Mutating a nanobody against a cyanovirin-N domain protein

The target is a cyanovirin-N domain-containing protein from leotiomyceta: MYASKIVASLGLFLGLATATVNVGKDSAGDTVAWIGGESECTNVFIAGNGANPCGINFTLNNGVTFQLVGCGGAGLSLDNGDGSFNSNCQFGEQNLQCGIQQQWSCF

The starting binder is a nanobody, numbered sequentially along its chain: DVQLVESGGGLVQAGGSLRLSCAASGFTGRIIYMYWGRQAPGKGREWVSGIYWDSGSTYYASSVKGRFTISRDNAKNTLYLQMNNLKPEDTALYYCATVAPVSSGSGVRRKYWGQGTQVTVSS

This is the structural model for those sequences.
Amino acid sequence: MYASKIVASLGLFLGLATATVNVGKDSAGDTVAWIGGESECTNVFIAGNGANPCGINFTLNNGVTFQLVGCGGAGLSLDNGDGSFNSNCQFGEQNLQCGIQQQWSCF
Amino acid sequence: DVQLVESGGGLVQAGGSLRLSCAASGFTGRIIYMYWGRQAPGKGREWVSGIYWDSGSTYYASSVKGRFTISRDNAKNTLYLQMNNLKPEDTALYYCATVAPVSSGSGVRRKYWGQGTQVTVSS
């Protein structure tokens, strides 16, 4: 009698839907990231104010590691911790709670 | 538990100097980055200066560059801010903050803050 729990999860989890990774600045001007759909107040640190945030491994609260690529260029993208491509990022500024300004959404 | 204790604040005349200290303790992992922020009465928090713990690379807000110097003592886990040529607009509660892993072996990095030390610059 276990069949019903599995079906809904498998349909969405064929690697086609990954959690969105949001990137922005906190109130100190540090570059931070958080999982889309979760509170931006749970953000994690990438780089200090003024430092280049690209090429730095950062681990989100779900335990998954990424790095940013393309800082200062025409577009930002997200690599997995092993250096393989994960997703492109879309620019979009929005002021959020906890002093966070979202700047990018990577999906 | 992580603790950050600021000291060295006080009342000083414009043009004067102060040296702030921030003692850090209770970390389960290595400090990555520390910074000074300040909050003036009725205003939001302003980042002042930051330093990467291992490399010693430093960064400054434009409003303090050339007047303030951030430094650290890795052996004592202590952050410093030398503030010279102080102006009335530097009056604020100065607090230190640190970025460290949430636990040993964790890649998740979070910020911790101290309570602050008051700096008042009279004209």

All structures and binding outcomes here are computed predictions, and none has been measured in an experiment.

The first candidate is Tyr35Arg + Val99Leu. The binder's Tyr35, in the CDR1 loop, rests against target Ala28, while Val99, in CDR3, touches target Phe45. Applied to the starting design, the pair is predicted to strongly disfavor binding, and it is dropped. No reliable bound arrangement emerges, so there are no new contacts to inspect. Either a charge beside alanine or extra bulk beside phenylalanine could be responsible.

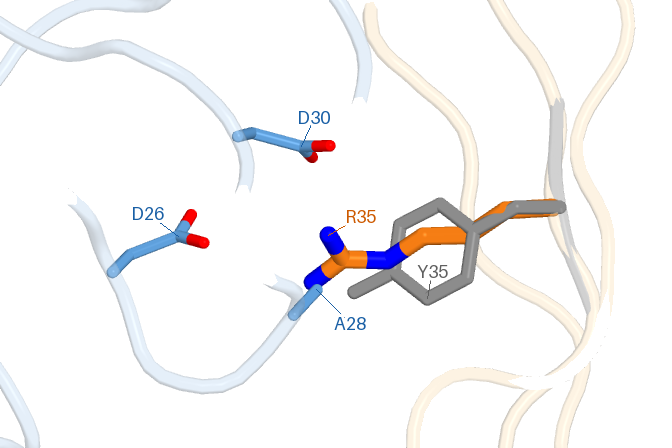
Tyr35Arg overlaid on the earlier pose near target Asp26, Ala28 and Asp30, with the old side chain gray, the new one orange and target residues blue. Here and below, any dashes link polar atoms that lie close in one sampled model; the text goes by what most predictions agree on, which may be fewer bonds.

Next comes Arg110Lys in CDR3, where the arginine hydrogen bonds to target Asn61. With this mutation, the complex is expected to be more stable, and the candidate becomes the running best. The lysine hydrogen bonds to the backbone of target Thr42 and Asn43 instead. The positive charge remains, and its more compact tip may fit more easily against that backbone.

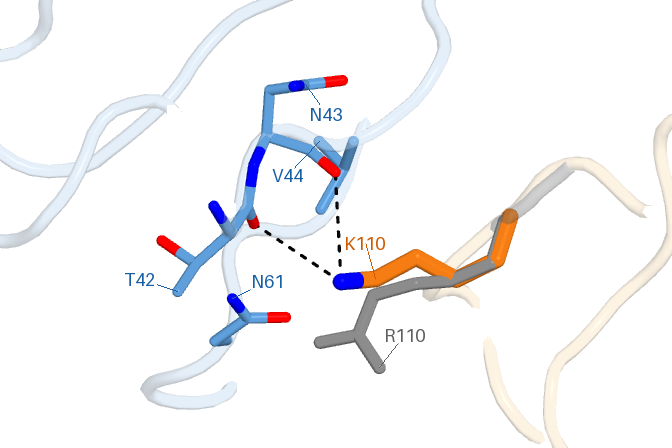
Arg110Lys with target Thr42, Asn43, Val44 and Asn61.

Tyr52Ile changes a CDR2 tyrosine that hydrogen bonds to the backbone of target Gly48 and leans on Ala51. With it in place, the modelled binder falls far short of the running best, so Tyr52 stays. The variant has no dependable placement on the target. Isoleucine is hydrophobic, but probably lacks the reach needed here, and its side chain cannot hydrogen bond.

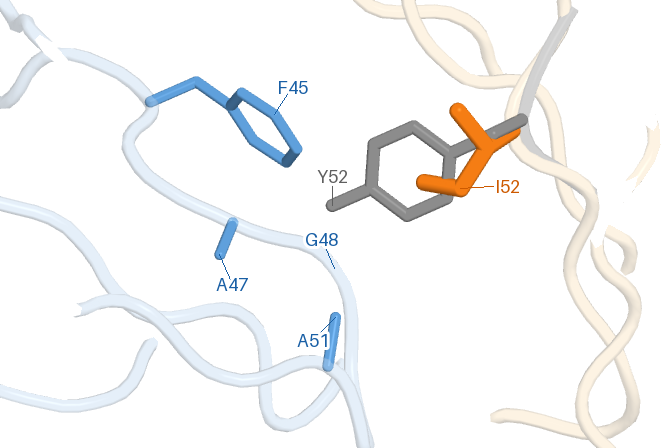
Tyr52Ile overlaid on the earlier pose, with target Phe45, Ala47, Gly48 and Ala51.

Lys111Leu replaces the CDR3 lysine that forms salt bridges with target Asp26 and Asp30. This sequence is predicted to bind much more loosely, with no clear docking position, and is discarded. A neutral leucine would leave those acidic side chains without their positive partner, which is the likely cost.

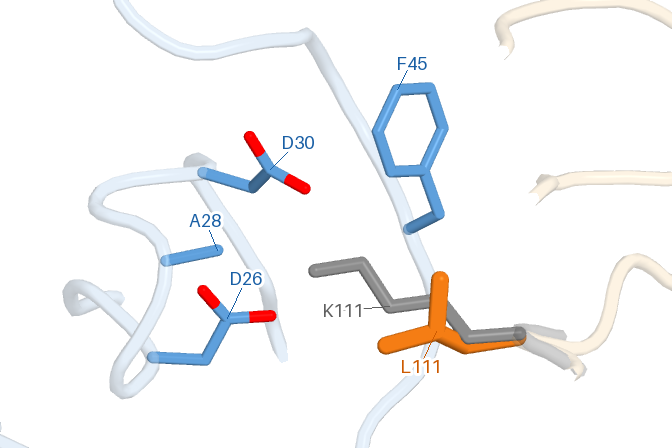
Lys111Leu overlaid on the earlier pose, near target Asp26 and Asp30.

Tyr35Leu alters the CDR1 residue lying against target Ala28. Applied to the running best, it is predicted to favor binding and is carried forward alongside Lys110. Leucine keeps the Ala28 contact, suggesting that a smaller nonpolar group is enough for alanine's methyl. Elsewhere, binder Lys110 trades its backbone hydrogen bonds for packing against target Asn43 and Val44, and binder Lys111 keeps its salt bridges but loses its packing against Asp30.

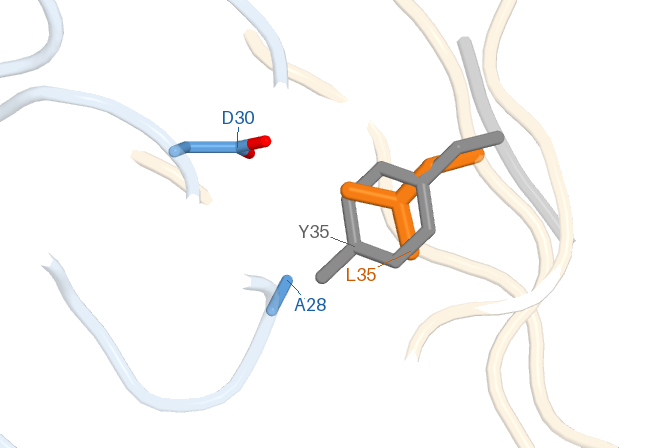
Tyr35Leu with target Ala28 and Asp30.

Lys110Val shortens the CDR3 side chain that now lies along target Asn43 and Val44. If the binder acquires it, the complex is expected to be far less stable, so lysine is retained. No convincing complex forms in the prediction. Valine is presumably too short to cover the same surface, and it has no charged tip for nearby polar groups.

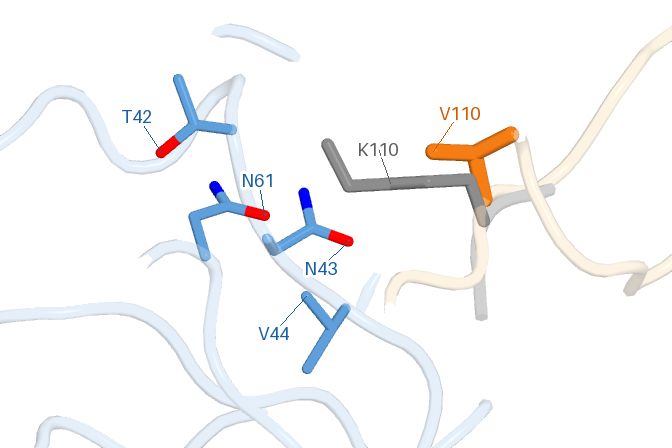
Lys110Val overlaid on the earlier pose, with target Thr42, Asn43, Val44 and Asn61.

Tyr52Leu + Val108Ile changes both the CDR2 contact with target Gly48 and Ala51 and a CDR3 valine resting on target Thr59. With both in place, the binder is predicted to badly underperform the running best, and neither is kept. Its position on the target is uncertain. Losing the tyrosine is a plausible cause, given Tyr52Ile, but the effect of Val108Ile cannot be separated out.

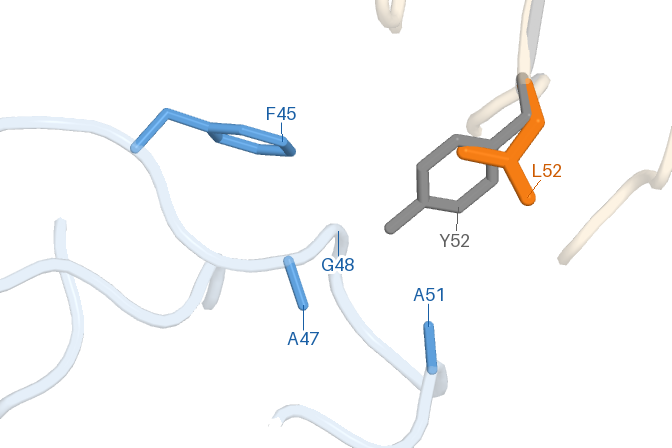
Tyr52Leu overlaid on the earlier pose, near target Gly48 and Ala51.

In Leu35Arg + Tyr59Gly, the binder gives up the leucine touching target Ala28 and a CDR2 tyrosine covering target Gly50 and Ala51. Computed binding is much looser, with no trustworthy pose, and the running best stands. Glycine removes a whole packing surface, while arginine brings a long, charged group to a nonpolar contact. Either could hurt.

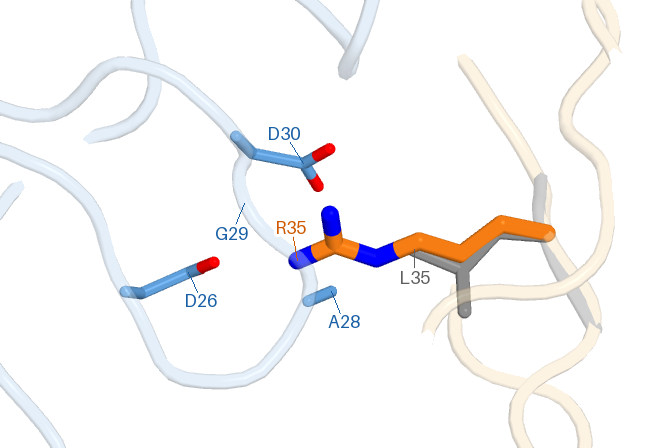
Leu35Arg overlaid on the earlier pose, with target Asp26, Ala28, Gly29 and Asp30.

Tyr33Arg + Tyr52Arg replaces two binder rings: Tyr33 in CDR1, which lies against target Phe45 and Gly48, and Tyr52, which meets target Gly48 and Ala51. The pair is predicted to heavily disfavor binding and is set aside. The binder finds no definite placement. Flat rings probably suit this uncharged patch better than flexible, charged chains do, though each mutation's share is unknown.

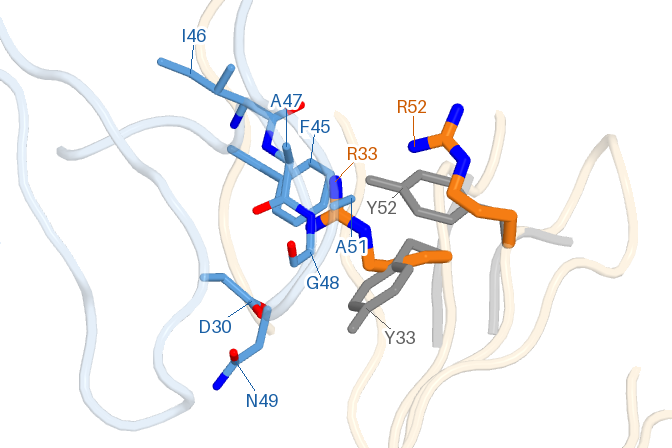
Tyr33Arg + Tyr52Arg overlaid on the earlier pose, near target Phe45, Gly48 and Ala51.

Val108Ala trims the CDR3 valine that sits on target Thr59. With this change, the modelled complex is less stable, so valine stays. The alanine only grazes target Val44, Thr59, Leu60 and Asn61, which suggests that valine's branches fill space a lone methyl cannot.

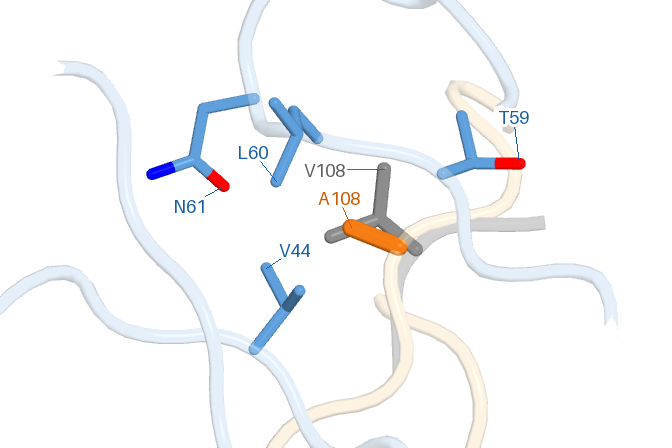
Val108Ala with target Val44, Thr59, Leu60 and Asn61.

Leu35Tyr + Arg109Gln restores the tyrosine beside target Ala28 and replaces a CDR3 arginine whose backbone hydrogen bonds to that of target Phe45. In the prediction, this binder trails the running best by a wide margin, and it is dropped. Both contacts survive. Binder Lys110 returns from packing to hydrogen bonding with the backbone of target Thr42 and Asn43, and Lys111 again presses against target Asp30. Undoing Tyr35Leu probably contributes, but the contacts do not explain so large a loss.

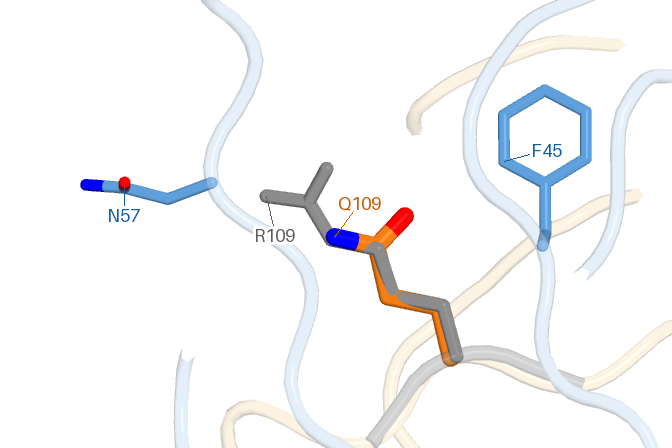
Arg109Gln with target Phe45 and Asn57.

Val108Ser puts a small polar residue in place of the valine against target Thr59. The sequence is predicted to bind far more loosely and is not kept. Serine does form hydrogen bonds, to the backbone of target Thr59 and Leu60. These may do little more than replace bonds to water, while valine's nonpolar packing is lost, as it largely is with alanine.

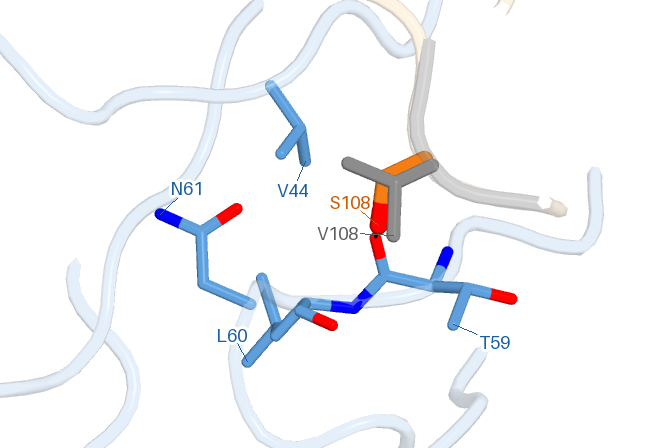
Val108Ser with target Val44, Thr59, Leu60 and Asn61.

Val99Phe places an aromatic ring where the CDR3 valine touches target Phe45. Applied to the running best, it is computed to sharply disfavor binding, and Val99 remains. Two phenylalanines can pack well together, but no credible bound structure appears here, perhaps because there is no room for another ring.

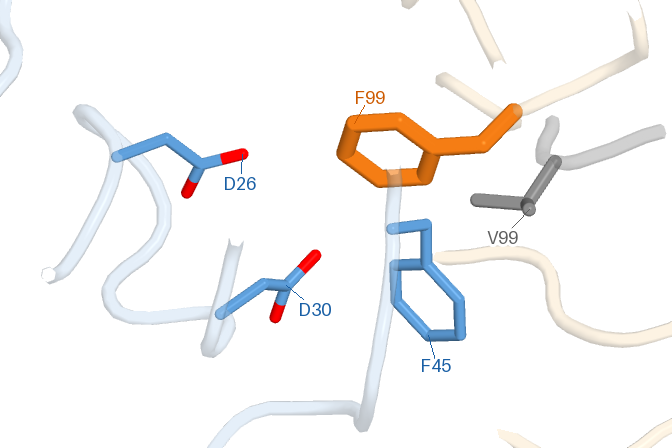
Val99Phe overlaid on the earlier pose, with target Asp26, Asp30 and Phe45.

Val99Leu, now on its own, adds a single carbon at the same contact with target Phe45. Assuming the binder acquires it, the complex is expected to be much less stable, so it too is discarded. Again the placement is unresolved. Together with Val99Phe, this suggests a tight space suited to valine's short, branched shape.

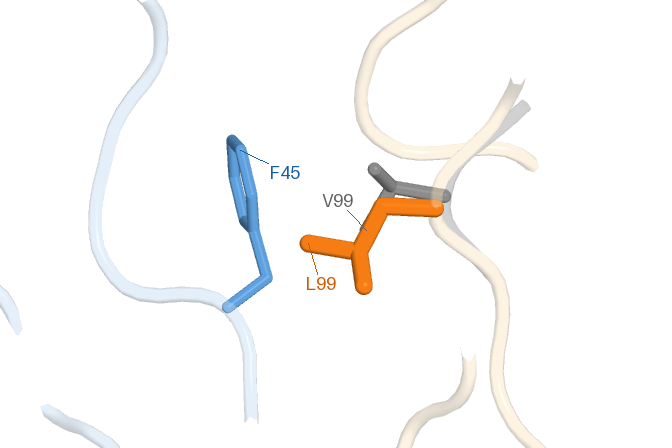
Val99Leu overlaid on the earlier pose, beside target Phe45.

Gly107Pro + Arg109Leu changes two CDR3 residues. The glycine only brushes target Thr59, and the arginine shares a backbone hydrogen bond with target Phe45. With the pair in place, the binder is predicted to outbind the running best, and both mutations are carried forward. Pro107 settles against Thr59, while Leu109 keeps the backbone bond and adds packing against Phe45. Binder Lys110 also gains a hydrogen bond to target Asn61. Proline may stiffen the loop and leucine may suit the aromatic ring, but neither can be credited alone.

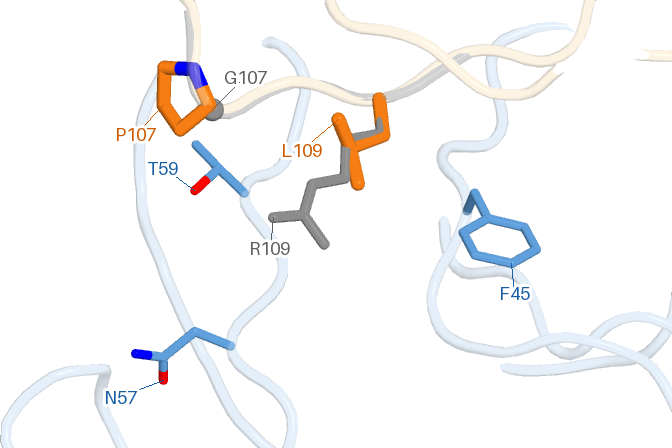
Gly107Pro + Arg109Leu with target Phe45, Asn57 and Thr59.

Val99Leu is then tried in this updated loop, where the valine still touches target Phe45. Predicted binding is again much looser, with no well-defined pose, and valine stays. The changes at binder positions 107 and 109 apparently make no room for a longer side chain here.

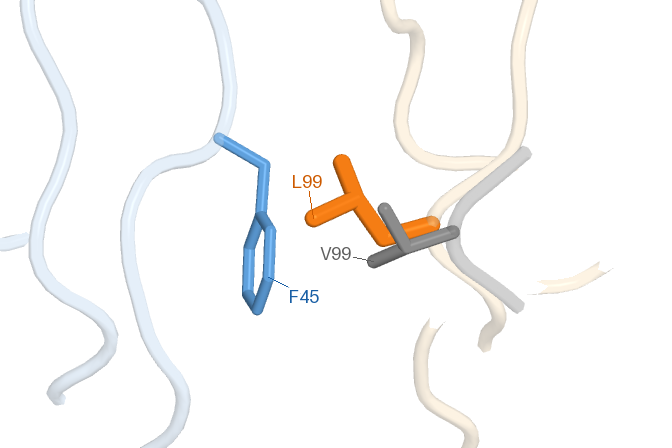
Val99Leu laid onto the preceding design's pose, with target Phe45.

Tyr52Thr + Tyr59Ala shrinks two CDR2 tyrosines, which between them cover target Gly48, Gly50 and Ala51. The combination is predicted to strongly disfavor binding and is dropped. No reliable interface is available to inspect. Glycine and alanine offer little side chain to grip, so the binder may need broad rings to make contact with this loop.

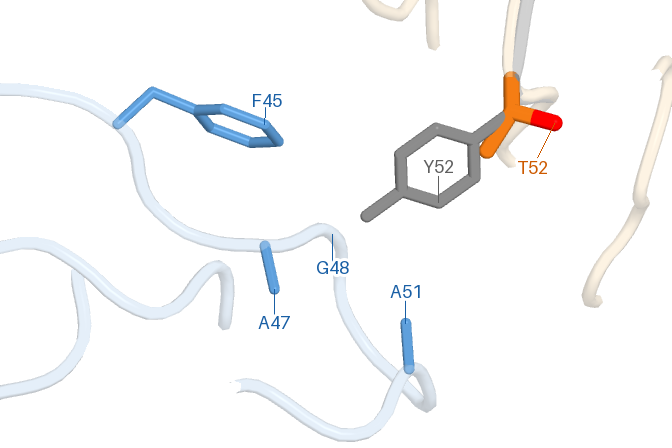
Tyr52Thr overlaid on the earlier pose, near target Gly48 and Ala51.

Tyr59Thr + Lys110Thr replaces the binder's ring over target Gly50 and Ala51, along with the lysine that now lies against target Asn43 and Val44 and hydrogen bonds to Asn61 and the Thr42 backbone. With these mutations, the complex is expected to be far less stable, and the running best holds. The binder's new Thr59 hydrogen bonds to the backbone of target Asn49, but Thr110 makes no consistent contact. The new bond seemingly cannot repay what the two larger side chains provided.

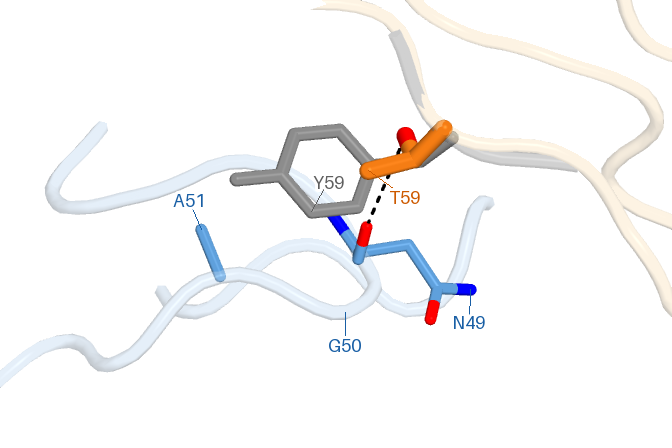
Binder mutation Tyr59Thr with target Asn49, Gly50 and Ala51.

The best design overall carries Tyr35Leu + Gly107Pro + Arg109Leu + Arg110Lys. It is predicted to bind far better than the starting nanobody, and its interface is modelled with confidence.

Its sequence is: DVQLVESGGGLVQAGGSLRLSCAASGFTGRIIYMLWGRQAPGKGREWVSGIYWDSGSTYYASSVKGRFTISRDNAKNTLYLQMNNLKPEDTALYYCATVAPVSSGSPVLKKYWGQGTQVTVSS

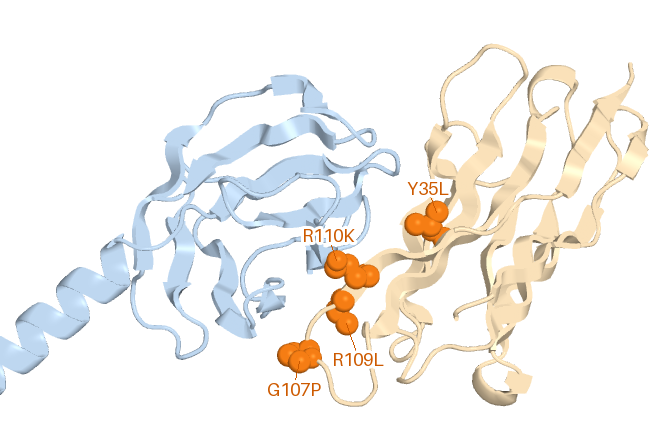
The whole final complex, with the target pale blue, the binder pale orange and side chains that differ from the start as orange spheres.

For this target, the predictions favor a binder that surrounds Phe45 with well-fitted, largely nonpolar side chains: a ring at Tyr33, a compact Val99, and Leu109, whose backbone also pairs with the target's strand. The target's loop from Gly48 to Ala51 appears to suit broad aromatics, supplied by binder Tyr52, Tyr59 and the framework residue Trp47, which is never varied. Leucine is favored over tyrosine at binder position 35, against target Ala28, while binder Pro107 and Val108 cover target Thr59.

Positive charge is favored at binder Lys111, opposite target Asp26 and Asp30, and at Lys110, whose long chain lies along target Asn43 and Val44 and reaches polar partners nearby. The predictions argue against enlarging Val99, shrinking Val108, or swapping either lysine for a shorter neutral residue. Every candidate that removes Tyr33, Tyr52 or Tyr59, or puts arginine at position 35, also fares much worse, although only Tyr52 is changed in isolation. Where a small polar residue gains a hydrogen bond at the expense of packing, the predictions prefer the design that keeps the packing.